Researcher: The target is a GGDEF domain-containing protein from an unclassified Mesorhizobium, possibly just one domain of it: MNRRALNSLYGERVFGPFMSVAMFDLDHFKRTNDIYGHPVGDRVLCRFAAVIKKYDRVGVDAFRLGGEEFALVMSRMTEDKAYDLASRIGVAFGTEVVPTPRGPLRSSVSGGIGFGKEDGSSLDEVLAEADRALYAAKNAGRNRVLVLDGKADGPALRSA

The starting design is a 65-residue minibinder: SKTKRKQRRYEAGLRIFVEEGDPEAAADLRRYERLKAAGDEAGLRAFVKELVRKLDRANDEADAQ

Backbone model:
Amino acid sequence: MNRRALNSLYGERVFGPFMSVAMFDLDHFKRTNDIYGHPVGDRVLCRFAAVIKKYDRVGVDAFRLGGEEFALVMSRMTEDKAYDLASRIGVAFGTEVVPTPRGPLRSSVSGGIGFGKEDGSSLDEVLAEADRALYAAKNAGRNRVLVLDGKADGPALRSA
Amino acid sequence: SKTKRKQRRYEAGLRIFVEEGDPEAAADLRRYERLKAAGDEAGLRAFVKELVRKLDRANDEADAQ
Repeated sequence: MNRRALNSLYGERVFGPFMSVAMFDLDHFKRTNDIYGHPVGDRVLCRFAAVIKKYDRVGVDAFRLGGEEFALVMSRMTEDKAYDLASRIGVAFGTEVVPTPRGPLRSSVSGGIGFGKEDGSSLDEVLAEADRALYAAKNAGRNRVLVLDGKADGPALRSA
Repeated sequence: SKTKRKQRRYEAGLRIFVEEGDPEAAADLRRYERLKAAGDEAGLRAFVKELVRKLDRANDEADAQ
């Protein structure tokens, strides 16, 4: 599903404490295209799309927002479980190998999670929080999923 | 306290699901409110723990399929 589908399904939804969004961005994707060419880059994208699709089910909807950006909307899920799910997607992708003429290629993904608040949050507010956490994940060394500090009894901020 | 903040968060989550028309959430919220009105703090802690386990179990089962 794409950005338009995300807005259609969730644009008017109220995000409470059991709802969250993970944003994912493929690490070094421009570099992959530059070194290996766009056909290899497309295979890397397809591999991540296949990984995230395996987690698409009742209460978990996956979206491709842009060329290398993906979102996962998680409903009826505690903050700890949301972090665990997003982290498992990142780990699963990190074990994927794409064959290339130059040998096997391994890639990674960074993620950030935004959580609905007690008084309710809009999709845009949760996406903004997820985007800030994603930015922090990239700055902390990539290949990780982060949540912003001070929000939950769930997983702590991970460092490299 | 941290326990009361967690209880309020889960109550708020239930209220949002009730507004969406979820009958199980409505039953859960009525039980929560009865425990709260009775001042049954141990019952409230146990209920919130049960709610979390129920949600986590449902997600674990869905992930296994």

Where does it sit?

Modeller: Its first and third helices meet a largely loop-built site, where target F18 lies among charged residues such as R13, R57, R76 and E118. Every structure and binding outcome here is a computational prediction, not a measurement.

Researcher: Take that as the template, our best design so far. Does E20V strengthen its hold?

Modeller: No, predicted binding weakens. Binder E20, in helix 1, forms a salt bridge with target R13. Valine cannot pair with that charge, which may be why the design has no reliable pose.

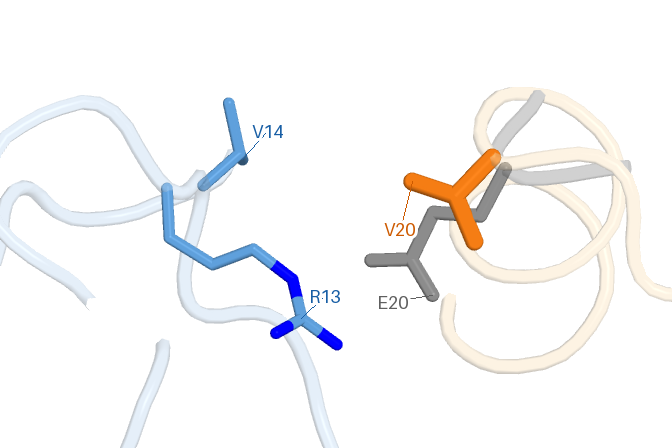
E20V beside target R13 and V14, with the old side chain gray, the new one orange and target residues blue. Each close-up shows one of several predicted models, with close polar atoms joined by dashes; the discussion ignores those that don't recur across predictions.

Researcher: Which binds more strongly, Y10R or the template?

Modeller: The template, by a wide predicted margin. Binder Y10, in helix 1, rests against target F18. Arginine replaces that aromatic ring with a flexible, charged chain, probably a poor partner for phenylalanine, and the binder's placement becomes uncertain.

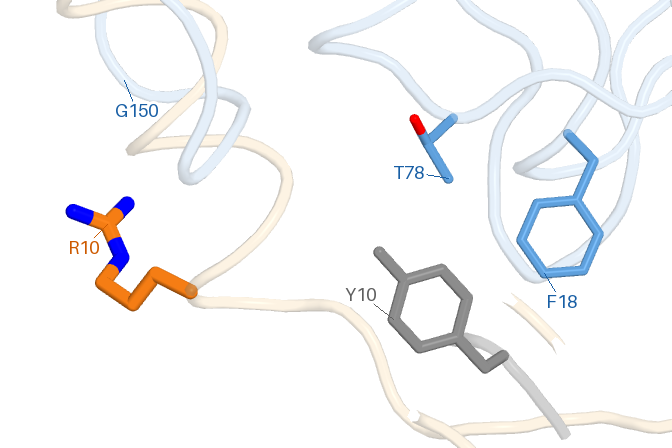
Y10R laid onto the template's pose, near target F18 and T78.

Researcher: Does A12G push affinity up or down?

Modeller: Neither, in the prediction. Binder A12, in helix 1, lies against target E118, while glycine only grazes E118 and P17. Binder L55 also gains contact with target T78. The alanine methyl seems dispensable.

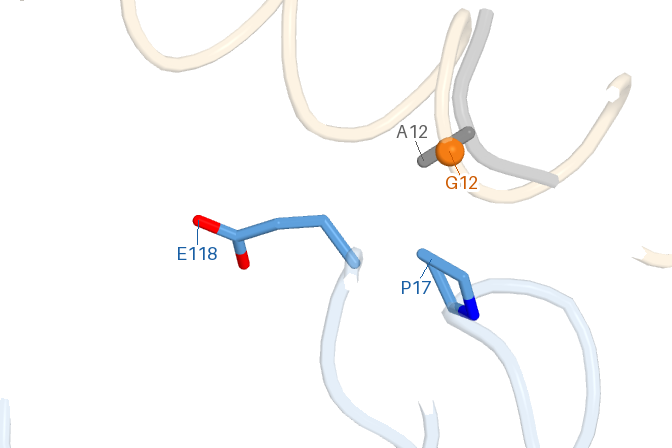
A12G near target P17 and E118.

Researcher: Does K6E tighten binding?

Modeller: No, computed binding stays roughly where it was. Neither lysine nor glutamate at this helix 1 position keeps in contact with the target, so the reversed charge probably has little to act on.

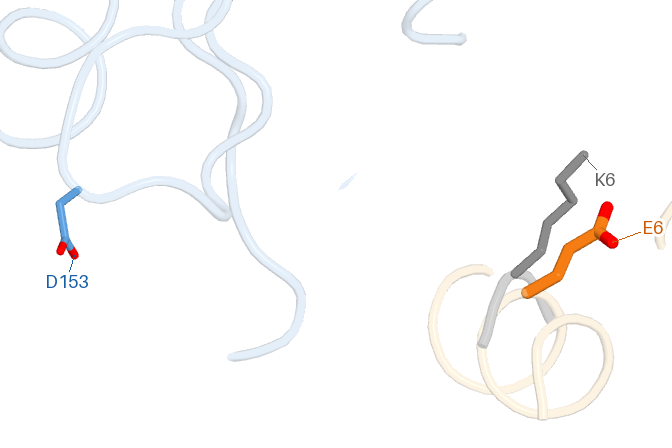
K6E with target D153.

Researcher: How does R5K rank against the template?

Modeller: They look equivalent in the models. Both side chains are positive, and both merely brush target E118 from helix 1.

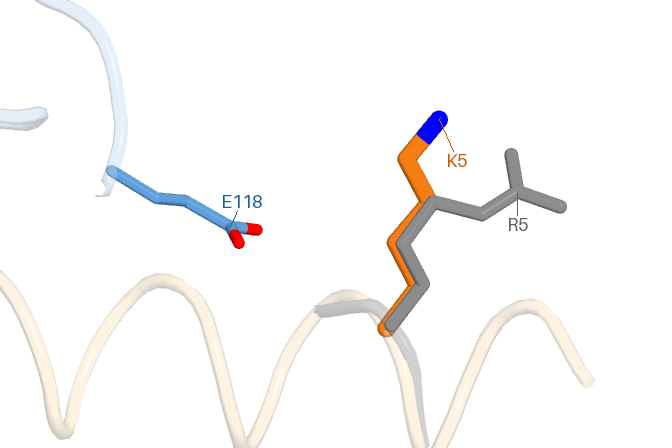
R5K near target E118.

Researcher: Which way does A12L move affinity?

Modeller: Down, by prediction. Leucine keeps alanine's contact with target E118 and reaches P17 and D119, while binder E20 gains a salt bridge to target R76. Those gains don't explain the loss. Since glycine is tolerated, a bulky, greasy group may sit badly against this acidic loop.

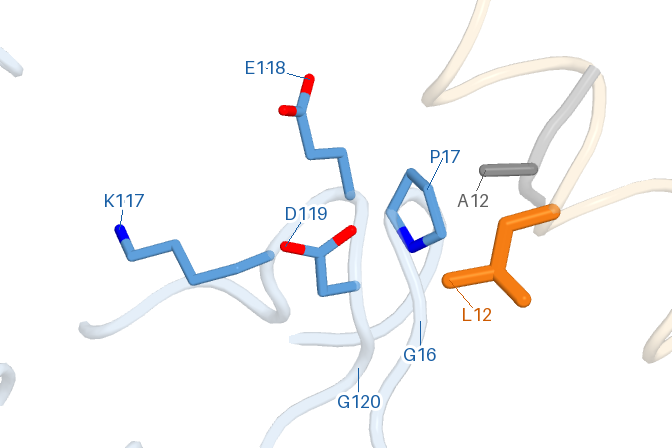
A12L beside target P17, E118 and D119.

Researcher: Does F17P improve the grip?

Modeller: No, modelled binding gets weaker, with no dependable pose. Binder F17 nestles against target F18 and R76. Proline removes the ring and probably distorts helix 1, since it lacks a backbone amide hydrogen.

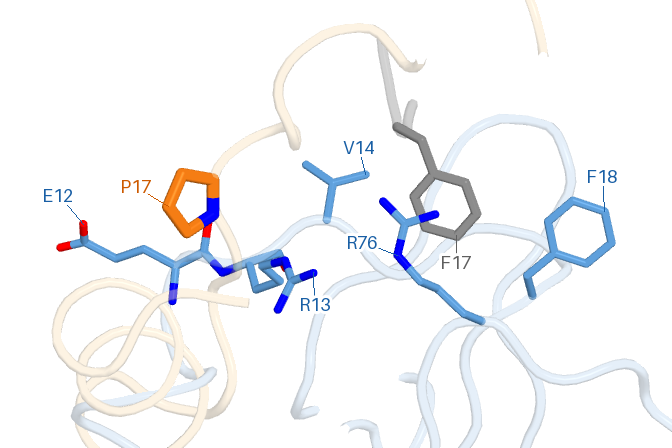
F17P laid onto the template's pose, near target F18 and R76.

Researcher: Rank F17Y against the template.

Modeller: The template is predicted to bind more strongly. Tyrosine keeps the contacts with target F18 and R76 and adds a hydrogen bond to the R76 backbone; binder D22 also settles against R76. The contacts don't account for the drop, though partly burying a hydroxyl may cost more than its bond returns.

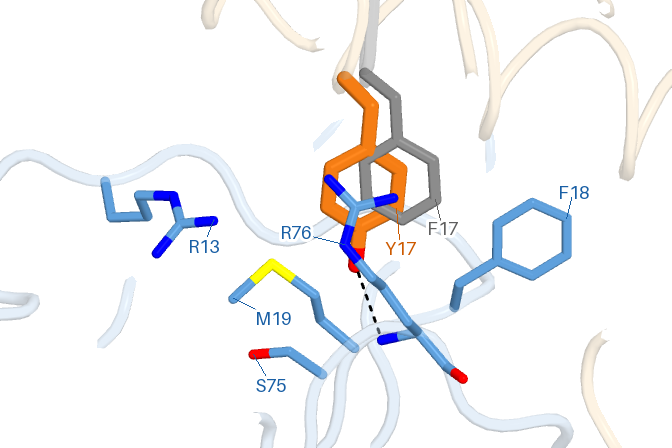
F17Y beside target F18 and R76.

Researcher: Is affinity higher or lower with D56A?

Modeller: Much lower, the prediction says. Binder D56, in helix 3, hydrogen-bonds to target T78. Alanine cannot make that bond, and no convincing pose emerges, suggesting that aspartate helps anchor this helix.

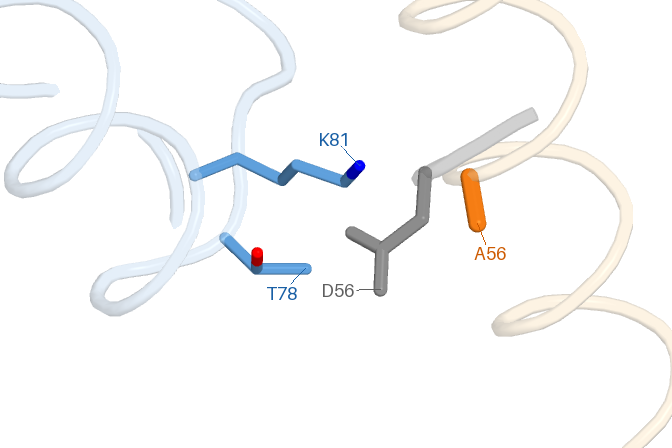
D56A near target T78 and K81.

Researcher: Does K6L strengthen binding?

Modeller: No, predicted binding holds about level. Like lysine and glutamate, leucine finds no lasting partner on the target.

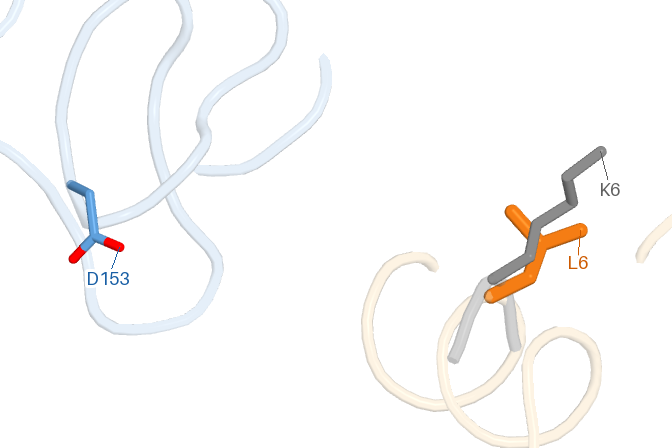
K6L with target D153.

Researcher: Which is stronger, A62L or the template?

Modeller: The variant appears stronger in the models. Binder A62, near the end of helix 3, touches target R57. Leucine keeps that contact and reaches V58, plausibly burying more nonpolar surface, while binder L55 picks up target T78. A62L joins the template.

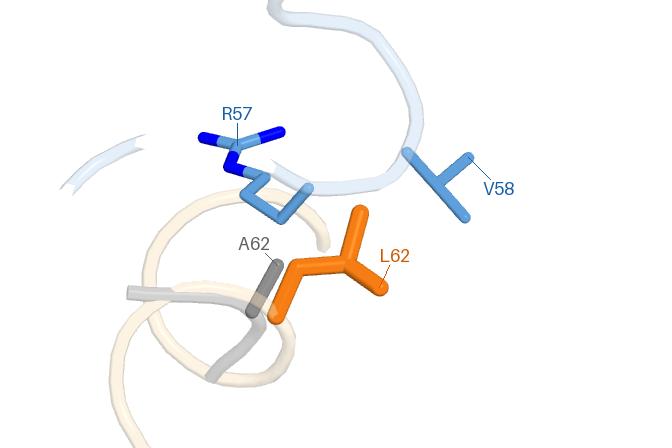
A62L beside target R57 and V58.

Researcher: Does Y10W send affinity up or down?

Modeller: Up, by a large computed margin. Tryptophan lies against target F18 as tyrosine does, and its broader ring system probably covers it better. Elsewhere, binder L55 gains target M77, while binder N59 stops packing against target R57. The template now carries Y10W+A62L.

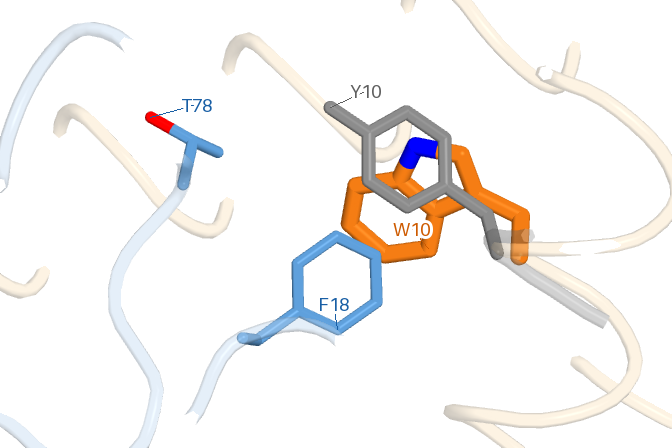
Y10W near target F18 and T78.

Researcher: Does D56Q give a firmer hold?

Modeller: No, binding is expected to weaken. In this template, D56 bonds to target T78 and leans on K81. Glutamine only skims T78, and the design falls behind despite a new salt bridge from binder D63 to target K81. Aspartate's short reach and negative charge probably both suit this spot.

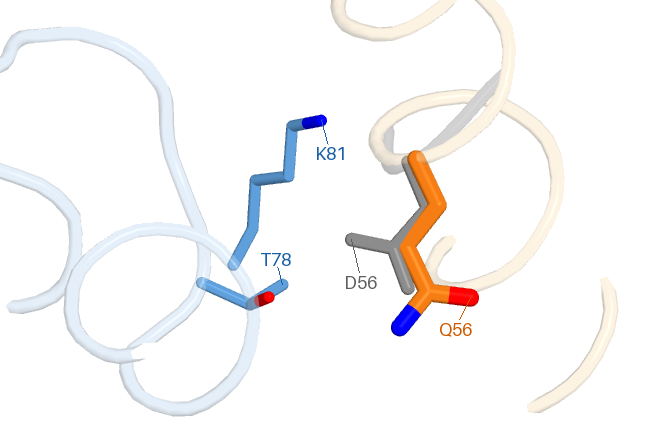
D56Q near target T78 and K81.

Researcher: Where does K2E rank?

Modeller: Level with the template, as modelled. At the start of helix 1, neither residue engages the target consistently.

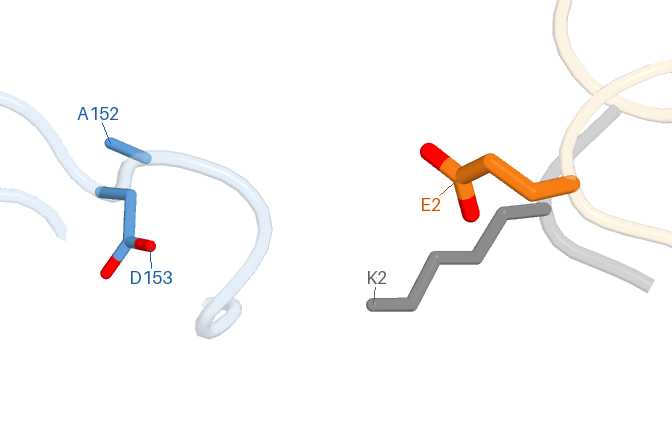
K2E with target A152 and D153.

Researcher: What does D56W do to affinity?

Modeller: Predicted affinity falls sharply, and the pose is no longer trustworthy. Tryptophan gives up the carboxylate serving target T78 beside K81, and may crowd them too. Small, polar and bulky replacements all trail aspartate.

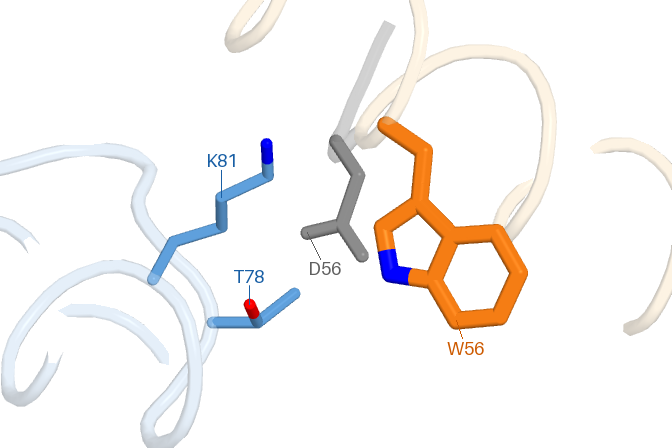
D56W near target T78 and K81.

Researcher: Does R5K strengthen binding in the current template?

Modeller: No, computed binding stays about the same. Arginine lightly touches target E118 and G150, and lysine just E118. Such glancing contacts seem to matter little.

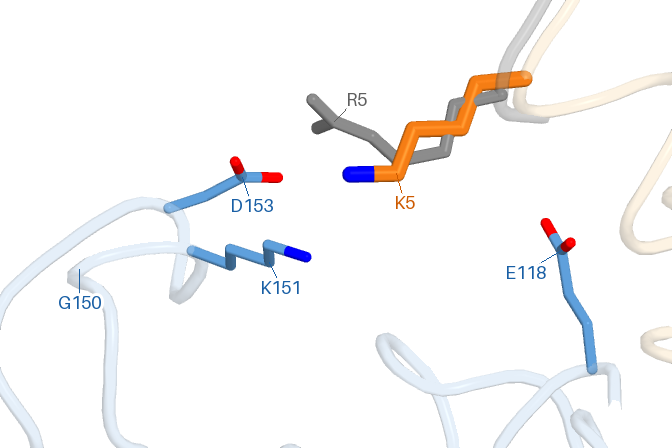
R5K with target E118 and G150.

Researcher: Which binds better, D22Y or the template?

Modeller: Neither; the predictions look equivalent. Binder D22, in the loop after helix 1, forms a salt bridge with target R76. Tyrosine lies against that arginine instead, and binder E20 also loses its bridge to R76. Ring packing may offset the lost charge pairing. The template keeps aspartate.

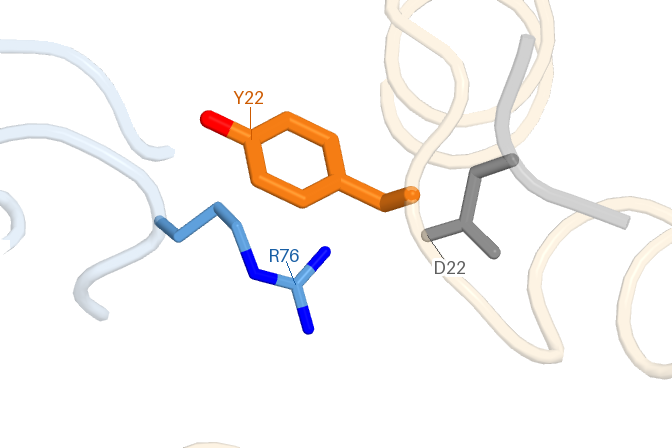
D22Y beside target R76.

Researcher: Does V52H raise or lower affinity?

Modeller: It raises predicted affinity. Binder V52, in helix 3, has no persistent target contact, whereas histidine reaches target T78. Its longer, polar side chain plausibly extends the patch around binder L55 and D56. V52H enters the template.

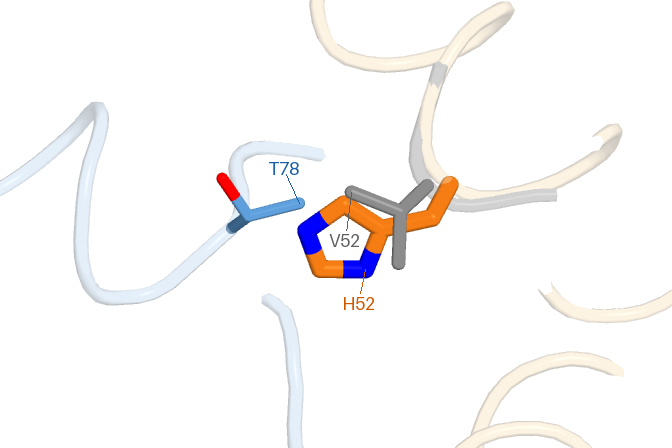
V52H beside target T78.

Researcher: Which design is best overall?

Modeller: Y10W+V52H+A62L, which has a confidently modelled interface and is predicted to bind far better than the start: SKTKRKQRRWEAGLRIFVEEGDPEAAADLRRYERLKAAGDEAGLRAFVKELHRKLDRANDELDAQ

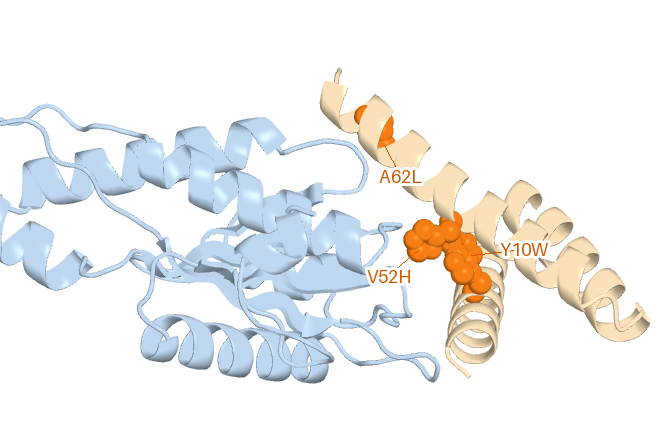
The final complex, with the target pale blue, the binder pale orange and the changed side chains as orange spheres.

Researcher: So what does this target want from a binder?

Modeller: The predictions favor aromatic residues around target F18: tryptophan at binder position 10 and phenylalanine at 17, which also meets target R76. They favor binder E20 paired with target R13, D56 bonded to target T78, H52 against that same threonine, and L62 on target R57 and V58.

Binder R9, L55, N59, D60 and D63 supply further packing, hydrogen bonds and salt bridges, but they are never varied, so their importance is untested. Binder positions 2, 5, 6 and 22 tolerate the changes tried.

The models argue against arginine at 10, bulk at 12, proline or tyrosine at 17, and giving up the acids at 20 and 56. They favor added contacts only where the side chain suits its surroundings.